The target, a toxin of the RelE/StbE addiction module family, poses a problem of mixed chemistry. At this site, greasy methionine, valine and leucine side chains lie among arginines, a lysine and loops with exposed backbone. A binder has to cover the nonpolar patches without stranding the polar groups beside them, which give up water as the two surfaces meet.

The target sequence is: MAPTTYDIYYTVQAAEARDRLDDRQRNAFDKGMAMLARDPFLSVSRPISSTGDDRTIRLTQNILVEYTVSRGRLLIFIVEVFNDKDVLITEE

The starting design, an 86-residue minibinder, is: QRITKKGGNVLVFSEEYNAGVFINKNNEAWVYFDEEEEYDEEELYRRRKEIYENLRSSAYLLVKEGYISESVARDFVKMAYYLLFA

Computed backbone of the complex, before any changes:
Amino acid sequence: MAPTTYDIYYTVQAAEARDRLDDRQRNAFDKGMAMLARDPFLSVSRPISSTGDDRTIRLTQNILVEYTVSRGRLLIFIVEVFNDKDVLITEE
Amino acid sequence: QRITKKGGNVLVFSEEYNAGVFINKNNEAWVYFDEEEEYDEEELYRRRKEIYENLRSSAYLLVKEGYISESVARDFVKMAYYLLFA
Repeated sequence: MAPTTYDIYYTVQAAEARDRLDDRQRNAFDKGMAMLARDPFLSVSRPISSTGDDRTIRLTQNILVEYTVSRGRLLIFIVEVFNDKDVLITEE
Repeated sequence: QRITKKGGNVLVFSEEYNAGVFINKNNEAWVYFDEEEEYDEEELYRRRKEIYENLRSSAYLLVKEGYISESVARDFVKMAYYLLFA
């Protein structure tokens, strides 16, 4: 059987958020999208709906992605991309 | 390498490689690494292999000590692979 690969589409807001990432963050984001395209239901991804088709994944320290999976159409729709500061690597 | 636990967060961080694996209390899981900018391609690839092996070792330390399942560790390793090599 051929491996399943999902097509990725963006809301306007998600595309704009991706474009606002710096080069390093955007590179990490794009690599994360390649990962999601092959397996959108990774155990490190967290479901946010009862069907498990609406999900979030944190790709690196500051990038949190909200997405929806259409299994029947093999599509991933990136709903929002957050560049947040809630999670820090802090040492004392 | 050692496991650090703070306020429901679990992490394994390597000072040598400036890389680590993290799980917060909301079950969000991620990997971190920082790469130096000015390597030639051969040296960069070698360094990425070292970081990858360290992240893999860190994920499986968490399995060994009972913090995560092997399924979660495999997904940490997959995430590391994509971020370093994809």

All structures and binding effects here are computed, with no experimental measurements behind them. The binder meets the target mainly through its fourth strand and second helix. Each variant is built on the best design so far, the incumbent, and compared with it.

What happens when the binder takes two swaps, tryptophan 30 to threonine and tyrosine 32 to isoleucine? The pair is predicted to be severely damaging. In the incumbent, Trp30 reaches from the fourth strand to the target's Arg58, Thr60, Gln61 and Val87, while Tyr32 only grazes Gln61. The variant has no reliable bound arrangement. Losing the broad tryptophan ring is a plausible cause, but the two swaps cannot be separated.

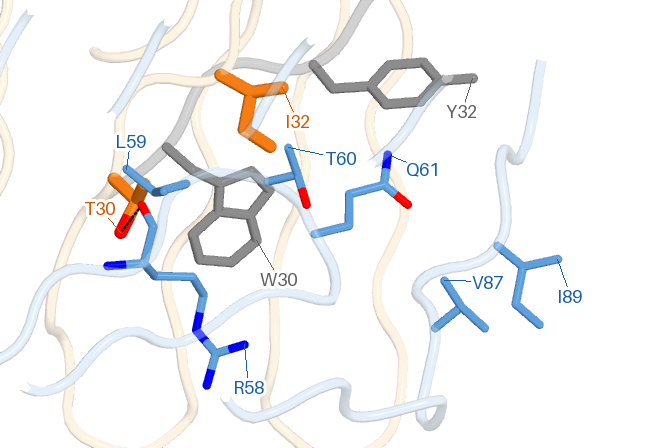
Tryptophan 30 to threonine and tyrosine 32 to isoleucine near target Arg58, Thr60, Gln61 and Val87, with old side chains gray, new ones orange and target residues blue. In every panel, a dashed line is a polar contact in that particular model; the discussion ignores those that don't recur across predictions.

How does leucine 84 to glutamine fare in the binder's second helix? It ranks far lower, and the binder can no longer be placed with confidence. Leu84 hardly reaches the target's Lys31, so its contacts do not explain the drop. It may instead help hold the binder's own fold together.

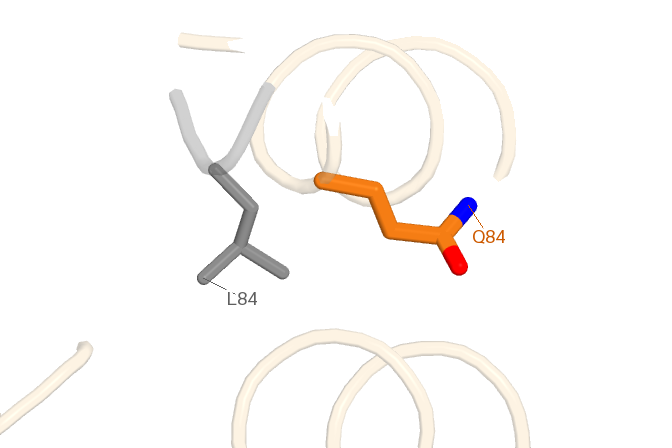
Leucine 84 to glutamine, overlaid on the incumbent's pose, with no target residue close enough to draw.

What about tyrosine 32 to glutamate together with aspartate 34 to tyrosine? The calculation favors this variant, and both swaps are carried forward. Where Tyr32 brushed the target's Gln61, Glu32 makes a hydrogen bond to its backbone. Tyr34 skims target Arg24, as the aspartate did, and also Gln61. Elsewhere, binder Asp75 gains packing against target Ser43, and binder Trp30 lets go of target Val87. The new hydrogen bond may matter, though the credit belongs to the pair.

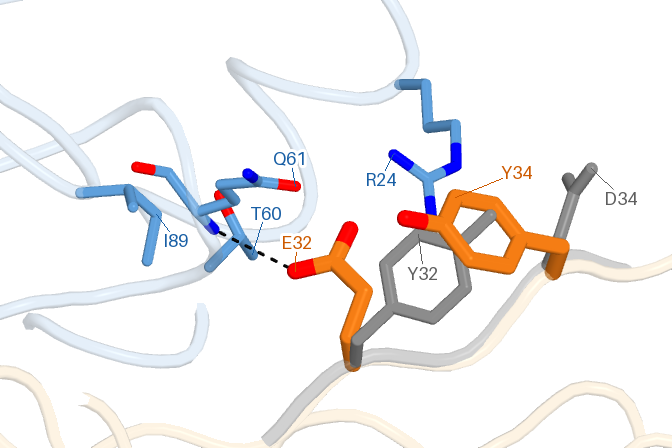
Tyrosine 32 to glutamate and aspartate 34 to tyrosine, with target Arg24, Thr60 and Gln61.

On the binder's third strand, what does asparagine 24 to glutamate do? It is strongly disfavored by the calculation, which finds no convincing complex. The asparagine makes only glancing contact with the target's Arg58. An acid near an arginine might seem an easy gain, but salt bridges need suitable geometry, and so faint a contact leaves this loss unexplained.

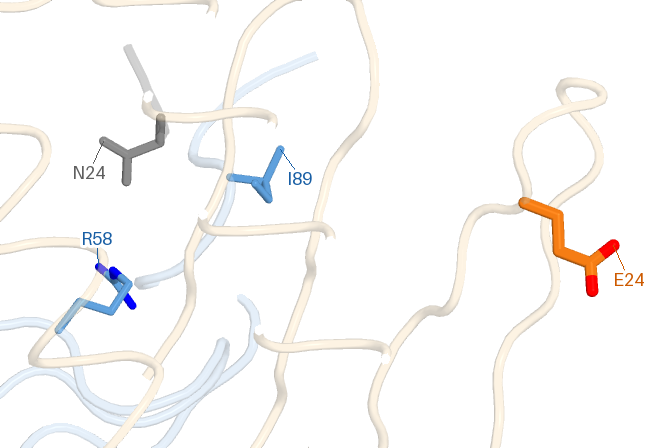
Asparagine 24 to glutamate, overlaid on the incumbent's pose near target Arg58 and Ile89.

What comes of pairing lysine 25 to arginine with valine 72 to lysine? Together they are predicted to be very harmful. The binder's Lys25, in a loop, rests against target Glu91, while Val72 in the second helix lightly meets target Ser43 and Val44. With both changed, the docking becomes uncertain. A long, charged side chain may fit poorly beside that target loop, but neither swap is tested alone.

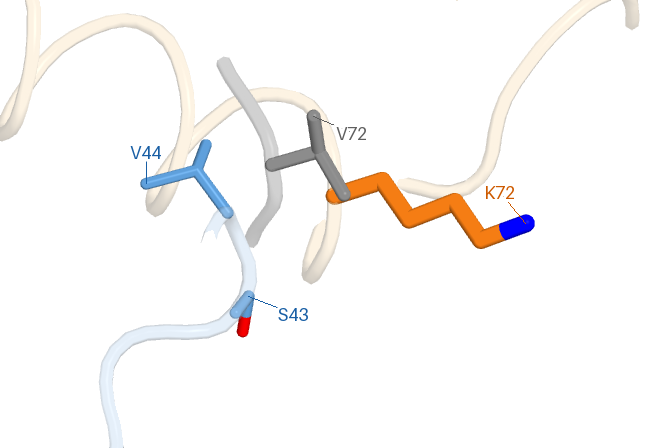
Valine 72 to lysine, overlaid on the incumbent's pose beside target Ser43 and Val44.

How does the fourth strand respond to phenylalanine 33 to aspartate? The variant ranks far below the incumbent and yields no dependable pose. Binder Phe33 hydrogen-bonds to the target's Arg24 through its backbone, which aspartate could in principle also do. The ring may therefore serve to keep the strand in position, a job poorly suited to a small, charged residue.

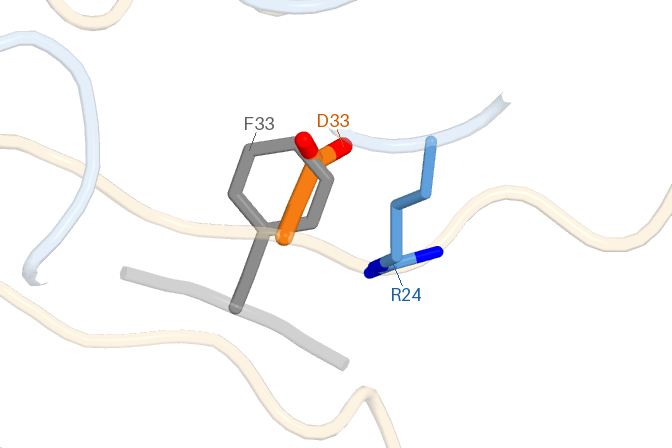
Phenylalanine 33 to aspartate, with target Arg24.

What is the effect of lysine 78 to leucine in the second helix? This swap is predicted to be advantageous and joins the incumbent. Lys78 lay against the target's Met35 and Leu42 and formed a salt bridge with its Asp39. Leu78 keeps only the Met35 contact in this model. Exposed salt bridges often earn little because water competes for both charges, so a fully nonpolar neighbor for methionine may be worth more.

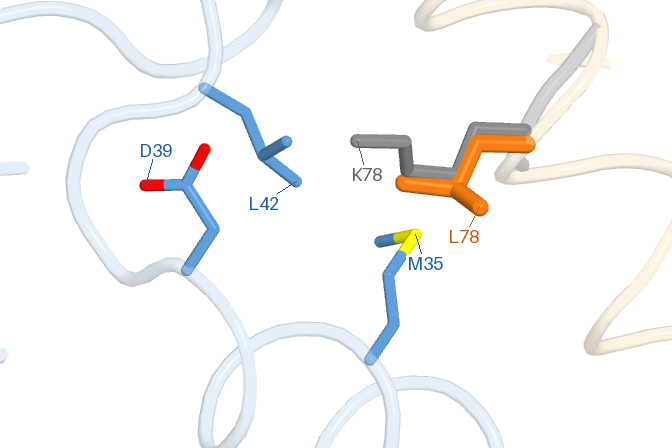
Lysine 78 to leucine, with target Met35, Asp39 and Leu42.

What follows from a charge reversal, glutamate 28 to lysine? The calculation disfavors it heavily. From the binder's fourth strand, Glu28 forms salt bridges with the target's Arg46 and Arg58 and also leans on the latter. The lysine variant settles into no trustworthy complex, probably because attraction to the arginines turns into repulsion.

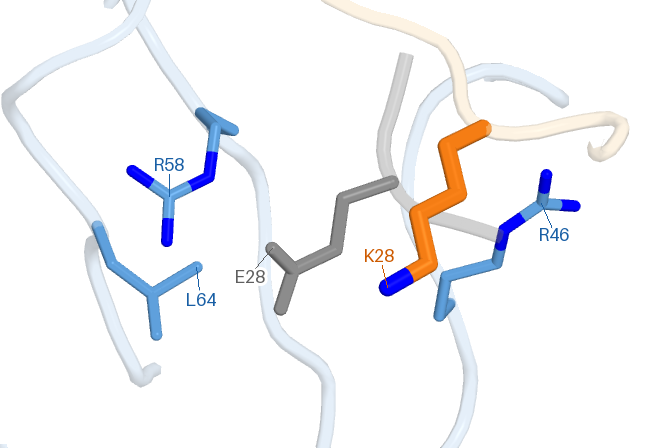
Glutamate 28 to lysine, with target Arg46, Arg58 and Leu64.

Where does glutamate 32 to leucine land? It ranks much lower, with the binding mode unresolved. Leucine's side chain cannot make the hydrogen bond that binder Glu32 offers the backbone of target Gln61. Since the starting tyrosine supported a complex without that bond, the position may more broadly prefer a side chain with a polar tip.

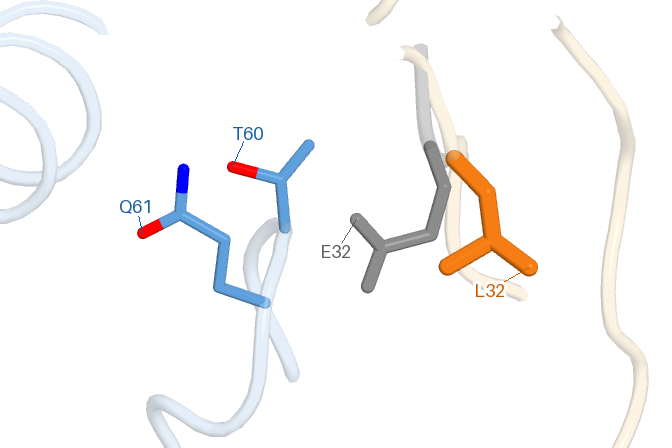
Glutamate 32 to leucine, overlaid on the incumbent's pose near target Thr60 and Gln61.

In the second helix, how does aspartate 75 to leucine compare? It is predicted to be highly damaging, and no credible complex emerges. Binder Asp75 nestles against the target's Leu42 and Val44 while hydrogen-bonding to the backbone of Ser43. Leucine would match those greasy neighbors, but it likely leaves the loop's backbone without a partner.

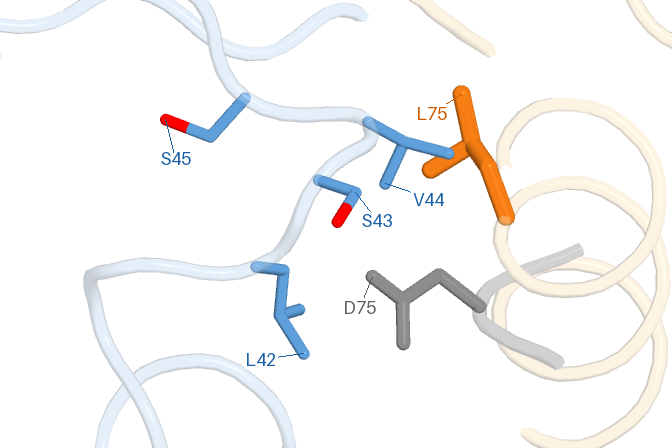
Aspartate 75 to leucine, overlaid on the incumbent's pose beside target Leu42, Ser43 and Val44.

What does alanine 86 to valine do at the binder's C-terminus? The variant ranks higher and becomes the incumbent. Both the old and new residues sit at the very edge of contact with the target's Lys31. Valine adds a little nonpolar bulk, but the contacts offer no clear reason for the gain.

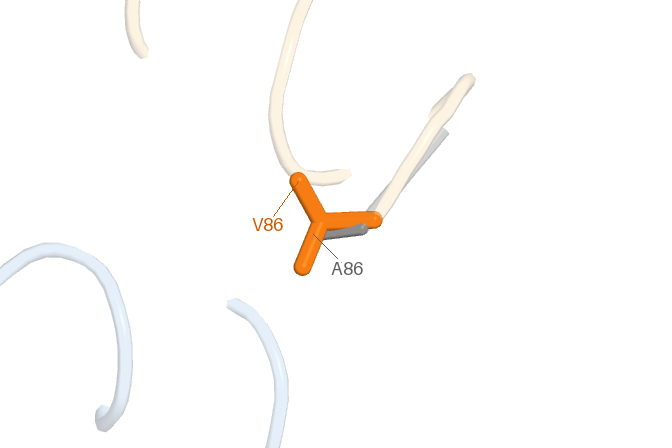
Alanine 86 to valine, with no target residue close enough to draw.

And serine 71 to alanine, in the second helix? It is predicted to be tolerated, ranking about level with the incumbent, which keeps its serine. Binder Ser71 hydrogen-bonds to target Ser43, and Ala71 still bonds to that residue through its own backbone. The hydroxyl therefore appears dispensable.

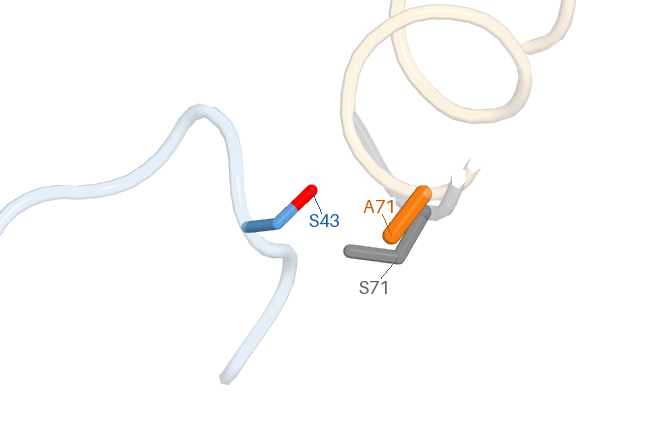
Serine 71 to alanine, with target Ser43.

How does aspartate 75 to methionine turn out? The calculation strongly disfavors it and cannot position the binder reliably. Methionine is more flexible than leucine and might adapt to the target's Leu42 and Val44, yet it is no substitute for aspartate in bonding to the Ser43 backbone. This suggests that nonpolar packing alone is insufficient here.

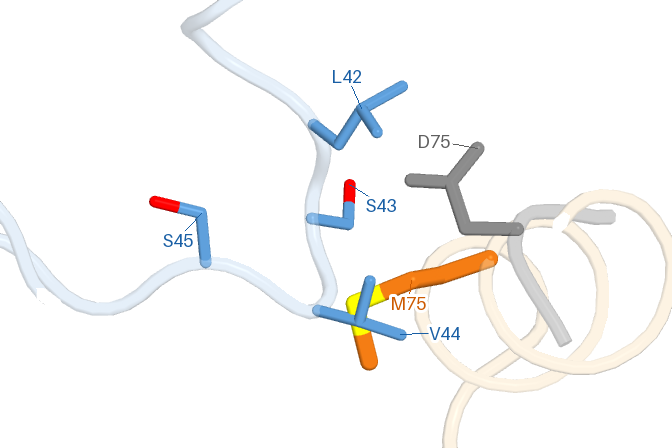
Aspartate 75 to methionine, overlaid on the incumbent's pose beside target Leu42, Ser43 and Val44.

What happens with leucine 11 to serine, on the binder's second strand? The swap is predicted to be helpful and is carried forward. Neither residue makes a lasting contact with the target, so the interface does not account for the result. An indirect effect on the binder's sheet is possible.

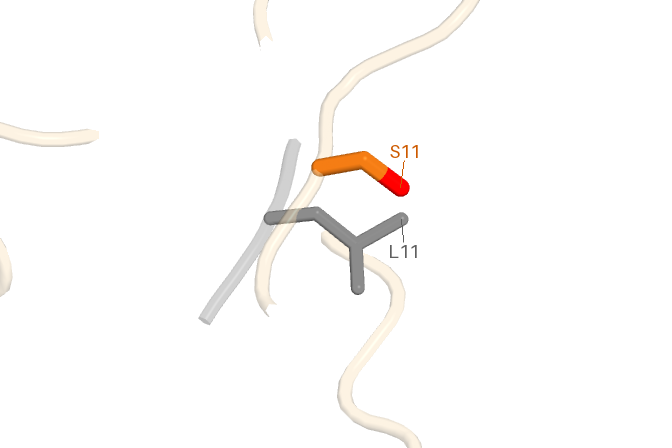
Leucine 11 to serine, with no target residue nearby.

What is the outcome of methionine 79 to alanine? This variant falls far down the ranking and lacks a well-defined bound pose. From the second helix, Met79 spans the target's Met35 and Val44, linking a helix and a loop in one nonpolar patch. Alanine's lone methyl group probably leaves a hollow there.

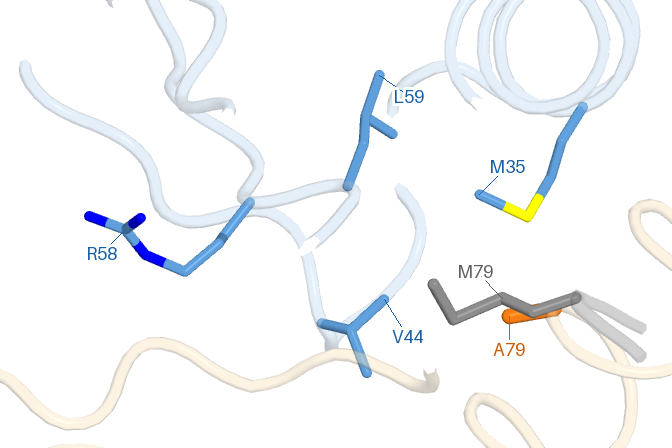
Methionine 79 to alanine, with target Met35, Val44, Arg58 and Leu59.

In the binder's first helix, what does tyrosine 45 to arginine change? It is predicted to be harmless but brings no clear gain, so the incumbent stands. Neither side chain consistently reaches the target, which may be why such different chemistries are accepted. Binder Glu28 picks up a contact with target Leu64 without an appreciable effect on rank.

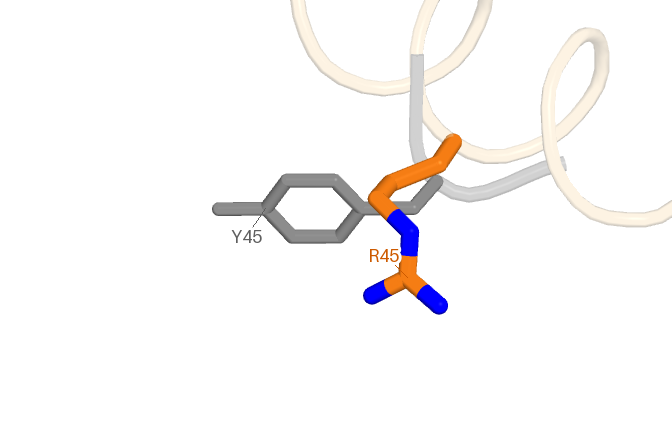
Tyrosine 45 to arginine, with no target residue nearby.

How does tyrosine 34 to glutamine compare? It ranks about the same and is not kept. In this incumbent, Tyr34 lies against the target's Arg24, whereas Gln34 has no persistent partner, and binder Glu28 again gains contact with target Leu64. The ring thus seems optional, hinting that the earlier paired gain came from adding Glu32 or removing Asp34.

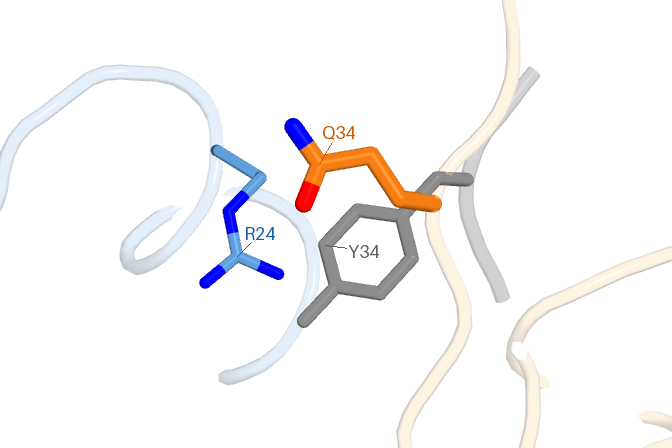
Tyrosine 34 to glutamine, with target Arg24.

What about phenylalanine 76 to leucine in the second helix? It is favored by the calculation and enters the incumbent. Phe76 had no stable contact with the target, but the smaller Leu76 settles against its Val44. Binder Asn27 gains a backbone hydrogen bond to target Arg46, while Trp30 and Val72 gain packing against target Leu59 and Ser43, respectively. In exchange, binder Glu28 loses its salt bridge to Arg46, and Ala29 and Leu78 lose the contacts they had at this stage with target Val44 and Leu42. The benefit may come from this wider reseating.

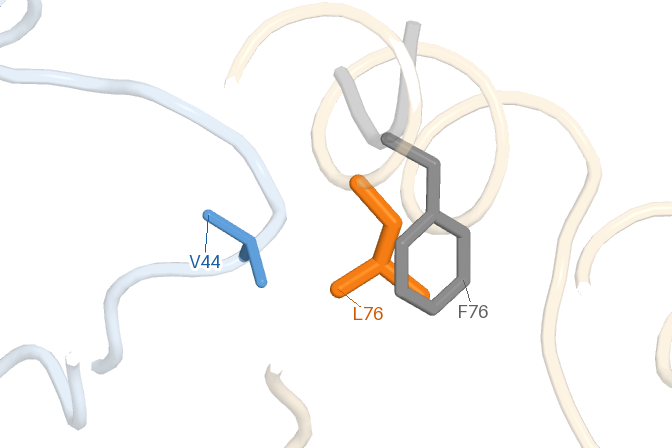
Phenylalanine 76 to leucine, with target Val44.

What does aspartate 75 to lysine bring? It is predicted to be very harmful, leaving the binder without a secure placement. Binder Asp75 now hydrogen-bonds to the backbone of both Ser43 and Val44 on the target, while fitting against Leu42 and Val44. Lysine is longer, and its charged tip cannot accept hydrogen bonds. Along with leucine and methionine, it points to a need for a compact acceptor.

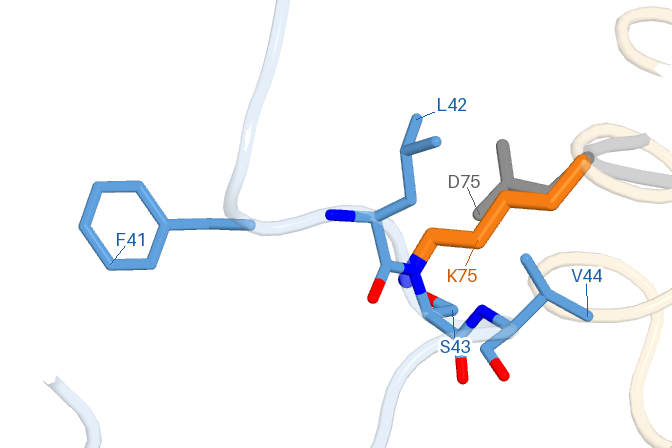
Aspartate 75 to lysine, overlaid on the incumbent's pose beside target Phe41, Leu42, Ser43 and Val44.

The best design overall is the variant that introduces Leu76, which also carries Ser11, Glu32, Tyr34, Leu78 and Val86. It ranks far above the start, and its interface is predicted with confidence.

Its sequence is: QRITKKGGNVSVFSEEYNAGVFINKNNEAWVEFYEEEEYDEEELYRRRKEIYENLRSSAYLLVKEGYISESVARDLVLMAYYLLFV

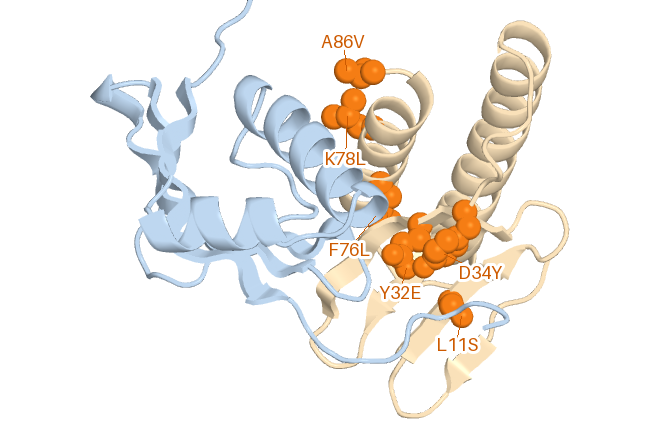
The whole final complex, with the target pale blue, the binder pale orange and side chains that differ from the start as orange spheres.

Against this target, the predictions favor a binder strand that combines acids with a broad aromatic ring. Glu28 pairs with target Arg58, Glu32 pairs with target Arg24 in the final model, and Trp30 covers the target from Arg58 to Gln61, although its contribution is never isolated. Phe33 is worth keeping, perhaps to support its backbone bond to Arg24.

Along the binder's second helix, they favor nonpolar side chains around one small hydrogen-bond acceptor. Leu76 meets target Val44, Leu78 and Met79 meet target Met35, and the unvaried Tyr82 and Leu83 extend the packing along the target's helix. Asp75 satisfies the backbone of the target's loop, and every replacement tried there ranks far lower.

Binder positions 34, 45 and 71 show some freedom, while Ser11 and Val86 are favored for reasons the contacts leave open. The predictions argue against a positive charge at binder position 28 or 75, a purely greasy side chain at 32 or 75, shrinking Met79, an acid at 24 or 33, and glutamine in place of Leu84.